Fitting a minibinder to glucose-1-phosphate thymidylyltransferase

A phenylalanine sat at the heart of this site, on a helix of glucose-1-phosphate thymidylyltransferase from Eubacteriales. Around it lay other hydrophobic side chains, with charged residues along the rim. The binder had 63 residues and approached the site with two helices joined by a loop. Every structure and binding effect described here was computed, and none was measured.

The target sequence: MDPNLTGKTIAELRKRAQLTQSQLSEKLGVSDKAVSKWERGLSCPDISLLNKLSIILDTDIESILYGYEVKNVWKGILVLDDSIESDIIIYDKPLLNYLLSQFLLVGIKDIIIVGRPGFISIPGIEIEVFNDLQKVNQRFSKNMFVIYGNYFLYGPNLTKHFKRAMSRKDDLTVIAAMSGKGDYGLLVNSDKKAIIADVKNSNKYFALPYFFIHGNCLIDWRSSVKELLKNKRLNAETMVRGMASFHINNYDKALQMGAFVKIMQEITGERVGCVEELAIRRGLTGYKEAIKTCDSDTRQYLRDLFE

The starting binder: RRRRRWRRFRRRRRRFDKARPEIVEFALVFGDDENPDIIDLLFDAAEDEEAELNREERRLRRS

Predicted structure:
């Protein structure tokens, strides 16, 4: 428990609940000085108070312990297209590993896959599989990061873009790219509000099928990409330049991505789409758990990084 | 913007043709007008590696 992170979280949740420090302390049966010390990071709440705190503040104990809000817990949803198998090898690992790695960049540990992924297991990650998008009963319970198709993004600012999109509360947000190809154009204003447009307009953004949907947004995310883009509350997270975009819908695209991954890994010495590494770095699993189930090459790579 | 990108690509090609021929080959095989960011990222990574090696060399010389 980091007292500064926990203290900031208690203060934020208390204010959201419209409670004074005195009112919170009264509900907990502690002094208002104790609450003040917690919020300033001068002490931590006793472990025996965490359950009561979580109830009063409408959060879970994990959010208080680790300093994040329960209401901002995200579920990742990958809708596979059926143009190519997700277990094909892209250079040194399955395509599915790259696709799922995008959720791990932002610490998402609850993942739904729609399609036929074959067997997949990632330490510390919960994966649920459905064969039909309409069978997924996920409404209003969590925020959702949805990727429609076998899309992979790579670049130095990708995590920053994803986190910024996730921070746009009470809205629907799509990734808007300025270069590459896309089926749908976007007109994006200075407030980052977006309207679907004709792709033929030069110097316009186009949509990548990456959607960030907050739990308070009343939207049927199981709608088509086109219908989501017509939503009146659509926002864009704009990506200027410097992001590689791959849509792996045929073997020629898979070959291109494989060549890119090989070259990038050789230059940087860092793996692309290594789900074990990302799960460890995001605190979703431990090093010792991760190395139990990975192959020998991955185990050596992880040993070199974390030992 | 196309003329600036083409001039940058030719400069980078000359700079890395021997050191990283695989990037130049990637660009020739997969093209650069459909995948400009992909090729730019490969060259960016090569330039970053070169800059890092130069900084480390200077550091070791001063120690």
């Amino acid at each position: 428990m980091d007292p500064n992170l926990t203290g900031k979280t208690i203060a934020e949740l208390r204010k959201r609940a419209q409670l004074t420090q005195s009112q919170l302390s009264e509900k907990l049966g502690v002094s208002d000085k104790a609450v003040s010390k917690w919020e300033r990071g001068l002490s931590c709440p006793d472990i025996s108070l965490l359950n009561k705190l979580s109830i009063i503040l409408d959060t879970d104990i994990e959010s208080i312990l680790y300093g994040y809000e329960v209401k901002n817990v995200w579920k990742g949803i990958l809708v596979l297209d059926d143009s190519i198998e997700s277990d094909i090898i892209i250079y040194d690992k399955p395509l599915l590993n790259y696709l799922l790695s995008q959720f791990l960049l932002v610490g998402i540990k609850d993942i739904i896959i729609v399609g036929r992924p074959g067997f997949i297991s990632i330490p510390g990650i919960e994966i649920e599989v459905f064969n039909d998008l309409q069978k997924v009963n996920q409404r209003f319970s969590k925020n959702m990061f949805v990727i429609y198709g076998n899309y992979f993004l790579y670049g130095p600012n990708l995590t920053k873009h994803f986190k910024r999109a996730m921070s746009r509360k009470d809205d629907l947000t799509v990734i808007a790219a300025m270069s590459g190809k896309g089926d749908y154009g976007l007109l994006v204003n200075s407030d980052k509000k977006a309207i679907i447009a004709d792709v033929k307009n030069s110097n316009k953004y186009f949509a990548l099928p990456y959607f960030f949907i907050h739990g308070n947004c009343l939207i049927d995310w199981r709608s088509s990409v086109k219908e989501l883009l017509k939503n009146k509350r659509l926002n864009a997270e704009t990506m200027v330049r410097g992001m590689a975009s791959f849509h792996i819908n045929n073997y020629d695209k898979a070959l291109q991505m494989g060549a890119f991954v090989k070259i990038m890994q050789e230059i940087t010495g860092e793996r692309v789409g290594c789900v074990e590494e990302l799960a460890i770095r995001r605190g979703l699993t431990g090093y010792k758990e991760a190395i139990k189930t990975c192959d020998s090459d991955t185990r050596q790579y992880l040993r070199d990084l974390f030992e | 913007r196309r003329r600036r990108r083409w001039r940058r690509f030719r400069r980078r090609r000359r700079r890395f043709d021997k050191a990283r021929p695989e990037i130049v080959e990637f660009a020739l095989v997969f093209g650069d007008d459909e995948n400009p960011d992909i090729i730019d990222l490969l060259f960016d990574a090569a330039e970053d590696e070169e800059a890092e090696l130069n900084r480390e060399e200077r550091r070791l010389r001063r120690s």

That phenylalanine was the target's F260, and the binder's F26, I38 and L42 all rested on it. The starting binder served as the working design until a mutant outranked it.

The first mutant was E22->P + E34->R. The binder's E22 lay against the target's I263, near the like charge of E266, and its loop residue E34 formed a salt bridge with the target's K181. The predicted outcome was a large loss of binding, and both changes were dropped. The mutant could not be placed reliably, so its contacts are unknown. Proline may have strained the first helix, or arginine may have been repelled by K181.

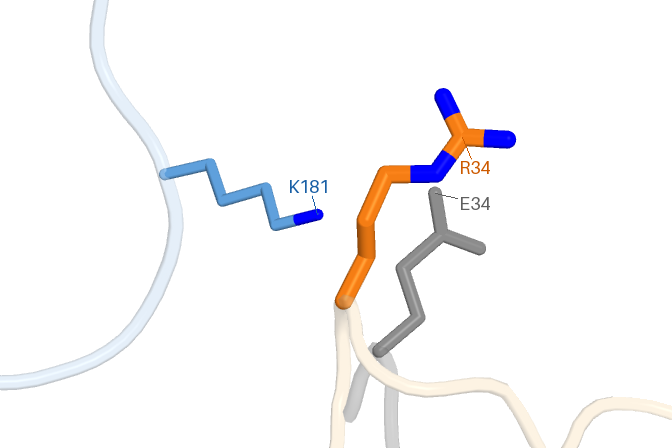
E34->R near the target's K181, with the old side chain in gray, the new one in orange and target residues in blue. These views use one predicted model apiece and draw its polar contacts as dashes; the text counts only contacts that most of the models share.

Next came E34->L + D37->K. While E34 paired with K181, the binder's D37, in the second helix, bridged to the target's R241, touched M243 and hydrogen bonded to S179 and the G242 backbone. With these changes, the binder was predicted to bind about as tightly, and the working design stayed. L34 leaned on the target's Q256, while K37 faced the like charge of R241. Either the lost salt bridges mattered little, or new contacts from the first helix to the target's E266 and I267 compensated.

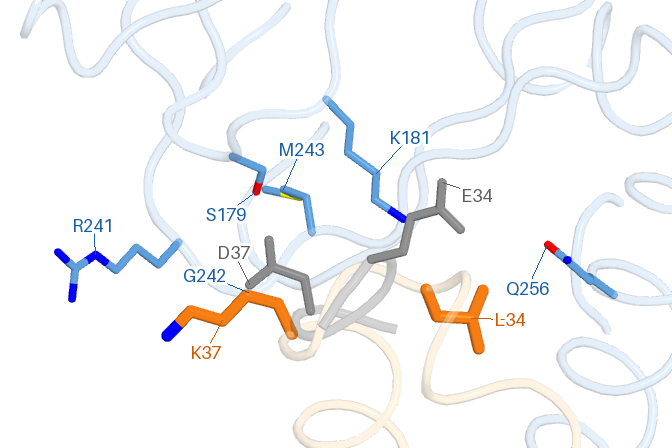
D37->K and E34->L with the target's S179, K181, R241, G242, M243 and Q256.

In F26->Y + A46->E, the binder's F26 had been nestled among the target's Q256, A259, F260 and I263, and A46 had only grazed I267. Under this variant, the modelled interaction was strongly disfavoured, and it was set aside. No trustworthy arrangement emerged. Both changes put polar groups near hydrophobic surface, a plausible cost that could not be assigned to either alone.

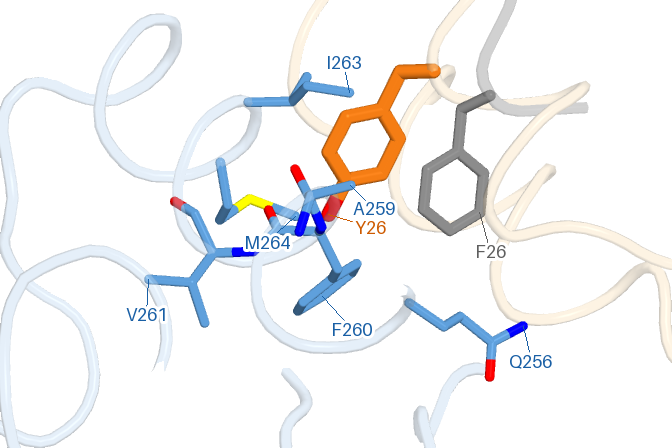
F26->Y laid onto the earlier design's pose, beside the target's Q256, A259, F260, I263 and M264.

F30->W + E49->R followed. The binder's F30 covered the target's L255, Q256 and A259, while E49, along the second helix, touched I267. As a result of the pair, predicted affinity was gained, and this became the working design. Both new residues kept the same partners, and the binder's D33 picked up a salt bridge to the target's K253. Tryptophan's broader ring may have covered its patch more fully, though arginine could also have contributed.

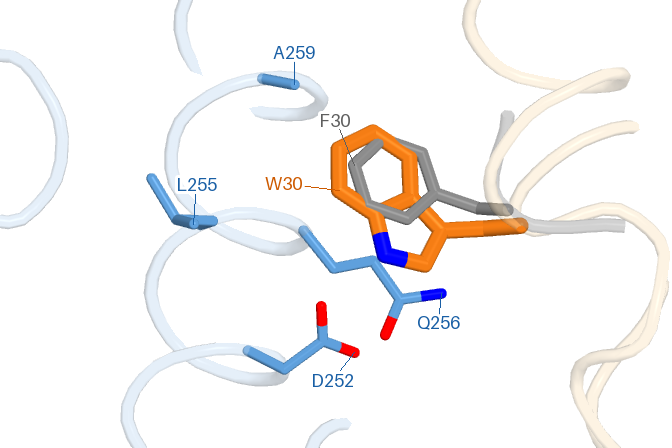
F30->W with the target's D252, L255, Q256 and A259.

Another mutant combined F26->Y + D37->N. F26 still sat against the target's F260 and its neighbours, and D37 hydrogen bonded to S179 and the G242 backbone. Computed binding was far worse than that of the working design, so neither change was kept. Y26 retained most of the packing and hydrogen bonded to the target's Q256 backbone, while N37 bonded to S179 and the M243 backbone. Tyrosine had now featured in two large losses, suggesting that its hydroxyl suited this hydrophobic spot poorly, although it was never tried alone.

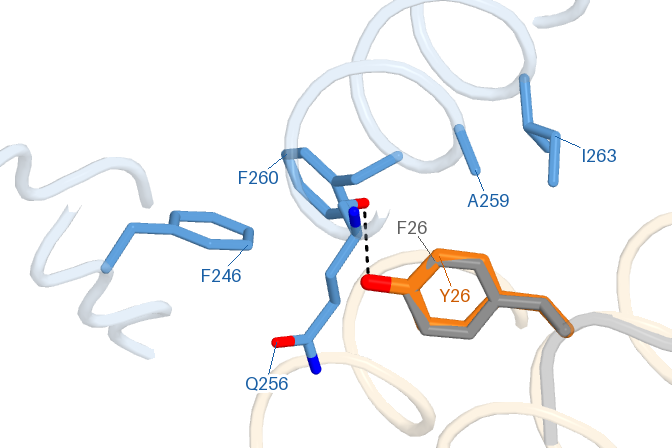
F26->Y among the target's F246, Q256, A259, F260 and I263.

L41->H + A46->V altered the second helix, where L41 pressed on the target's Y154, A244 and F260, and A46 sat just within reach of I267. The predicted outcome was a loss of binding, and the mutant was discarded. H41 traded A244 for M264, and V46 settled against I267. A polar ring may have fitted the hydrophobic pocket badly, and valine is also less comfortable than alanine in a helix.

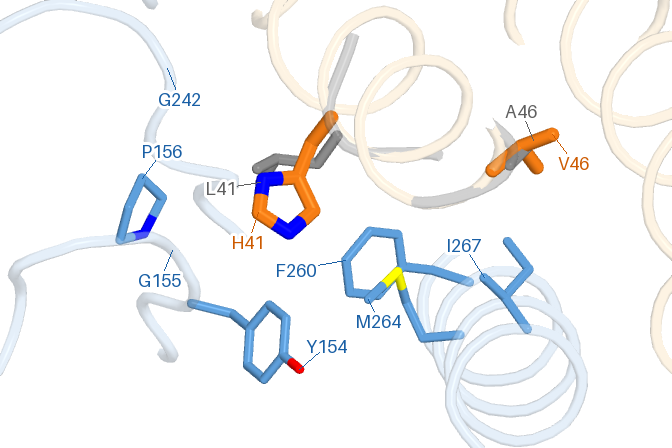
L41->H and A46->V with the target's Y154, G242, F260, M264 and I267.

Then came E22->I + N35->P. E22 touched the target's I263, and the binder's loop residue N35 lay on G180 and hydrogen bonded to both the side chain and backbone of S245. With this pair, the binder was expected to bind less tightly, and the working design stood. I22 stayed on I263, but P35 had no lasting contact with the target. Proline cannot donate hydrogen bonds, so losing the loop's hold on S245 was a likely cost.

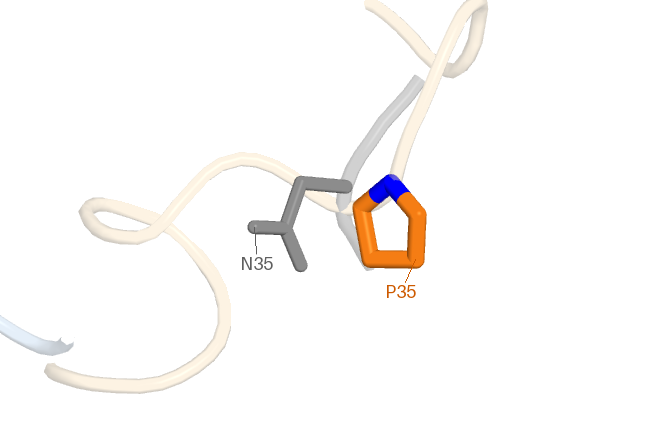
N35->P, with the old binder laid onto the new pose and no target residue close enough to draw.

P36->A + L41->V returned to the second helix. P36 only brushed the target's R241, while L41 sat on Y154, A244 and F260. Under this variant, the modelled interaction was favoured, and both changes were carried forward. A36 made no persistent contact, but V41 kept leucine's partners and added the target's G242 and M243. The binder's N35 now hydrogen bonded to Q256, and its D37 paired with K181. The shorter valine may have let the helix sit closer, perhaps helped by the removal of a rigid proline.

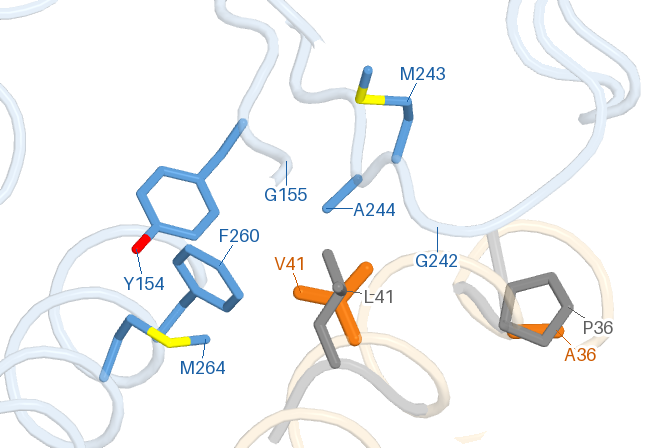
L41->V and P36->A with the target's Y154, G242, M243, A244 and F260.

W30->F + V41->F put phenylalanine at two contact positions. W30 had spanned the target's L255, Q256 and A259, and V41 had occupied the pocket by Y154. Much predicted affinity was lost, and the mutant went no further. F30 touched only Q256. F41 reached further, to the target's G155, P156 and M264, but the binder's I38 came away from A244. The bulky ring probably crowded the pocket despite its extra contacts, and giving up tryptophan may have added to the cost.

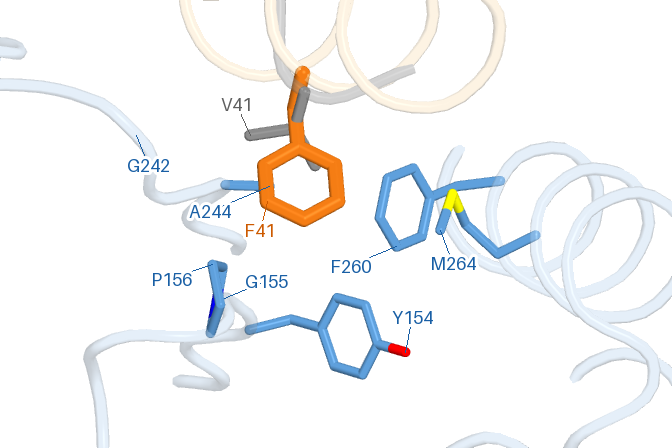
V41->F with the target's Y154, G155, P156, G242, A244, F260 and M264.

In R8->E + R49->L, the binder's R8 had been near the like charge of the target's R241, and R49 had rested on I267. Computed binding was on par with that of the working design, which was retained. E8 found no regular partner, and L49 still lay on I267. Glutamate, arginine and leucine had all made that contact, suggesting that it needed only a stretch of carbon chain.

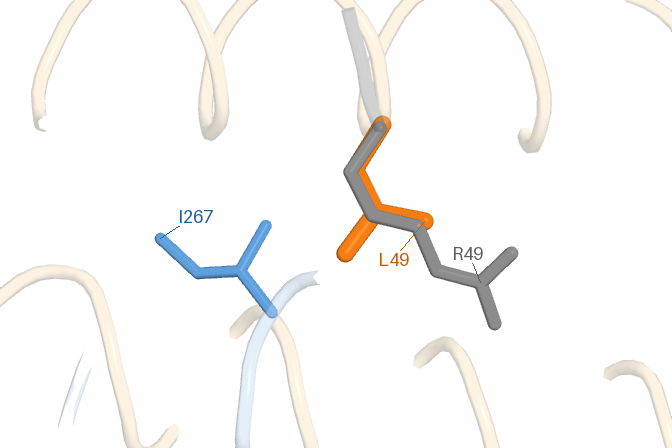
R49->L beside the target's I267.

E34->R + I38->L came next. E34 lay against the target's K181, and I38 sat on A244, F246 and F260. The predicted outcome was weaker binding, so both were left behind. R34 stayed against K181, and L38 kept isoleucine's partners while adding Q256. The binder's D37, however, lost its links to K181 and the S245 backbone, regaining one to S179. A positive charge beside K181, or leucine's different branching, may have unsettled this corner.

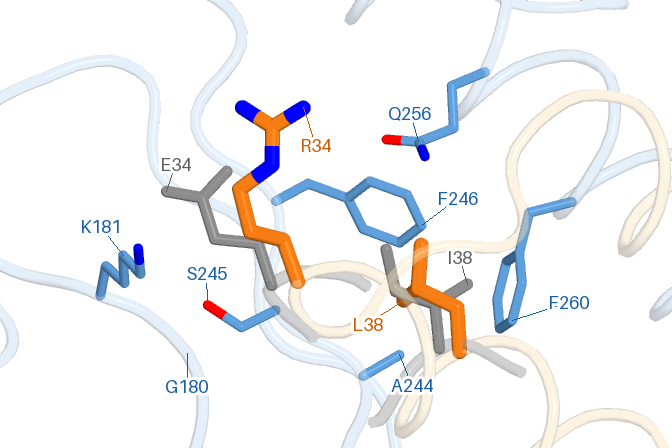
I38->L and E34->R with the target's K181, A244, S245, F246, Q256 and F260.

P21->V + V29->R changed two residues of the first helix, neither of which had been in regular contact with the target. With them, the binder was predicted to bind more tightly, and this became the working design. V21 remained clear of the target, but R29 formed a salt bridge with the target's D252. The binder's E22 also paired with K262, and its D40 with R241. These charge pairs at the rim were a plausible source of the gain, though replacing proline may also have steadied the helix.

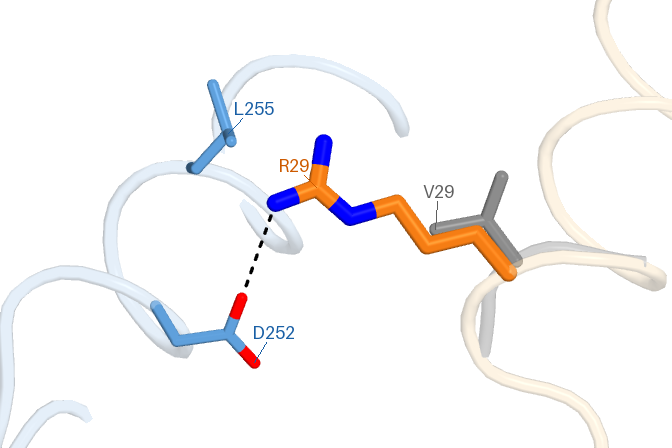
V29->R with the target's D252 and L255.

R15->N + K18->R involved two more residues of the first helix without a consistent partner on the target. The modelled interaction was essentially unaffected, and neither change was adopted. The new side chains also stayed off the target, which probably explained the indifference.

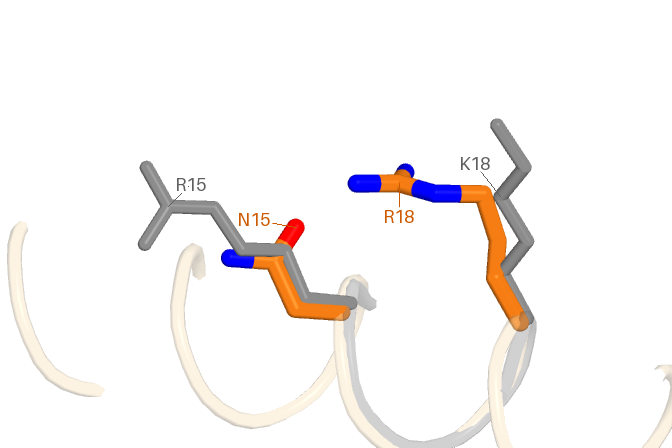
R15->N and K18->R, with no target residue near enough to draw.

R15->N + D32->G paired the same change with one at a loop residue that likewise held nothing on the target. Predicted affinity was neither gained nor lost, and the working design remained. Neither N15 nor G32 engaged the target, and the loop seemed to tolerate glycine's flexibility.

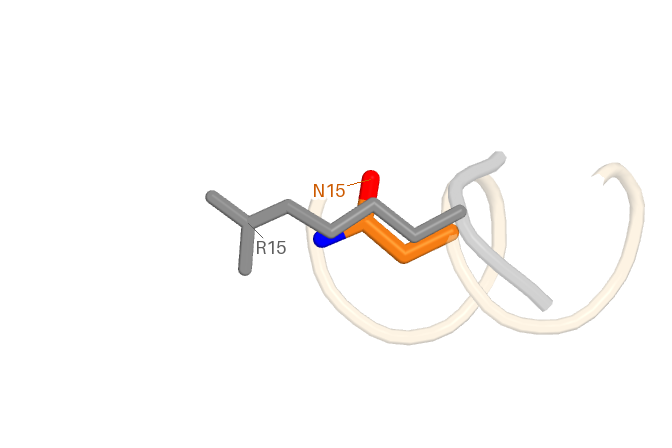
R15->N, with no target residue within drawing distance.

The best design overall carried P21->V + V29->R + F30->W + P36->A + L41->V + E49->R. Its predicted binding was far better than the starting binder's, and its interface was modelled with confidence.

The final binder: RRRRRWRRFRRRRRRFDKARVEIVEFALRWGDDENADIIDVLFDAAEDREAELNREERRLRRS

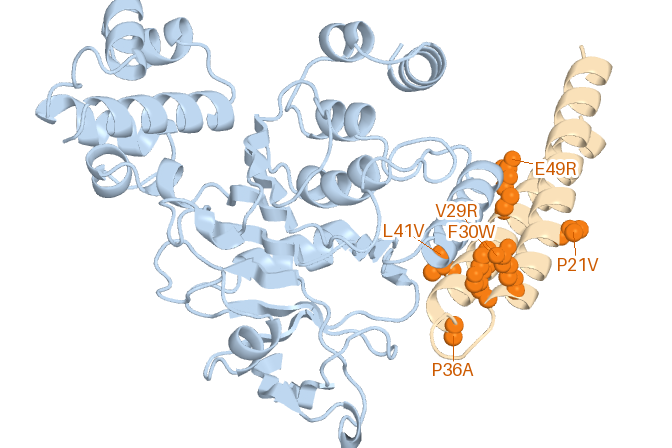
The whole final complex, with the target in pale blue, the binder in pale orange and the side chains that differ from the start as orange spheres.

The predictions favoured a hydrophobic centre over the target's F260, made of the binder's F26, I38, L42 and a compact V41 tucked beside the target's Y154 and A244. They also favoured a broad tryptophan at binder position 30, covering the target's L255, Q256 and A259 and hydrogen bonding to D252. At the rim, the best model matched charges, with the binder's R29 against D252, E22 against K262, E34 against K253, D37 against K181, and D40 and D44 against R241. The binder's N35 added a hydrogen bond to Q256, and position 49 seemed to accept various longer side chains over I267.

Because changes always came in pairs, the warnings are inferences. The predictions argued against tyrosine at binder position 26, histidine or phenylalanine at 41, arginine at 34 and proline at 22 or 35, and cast doubt on glutamate or valine at 46 and leucine at 38. Overall, they favoured a snug hydrophobic core ringed by complementary charges.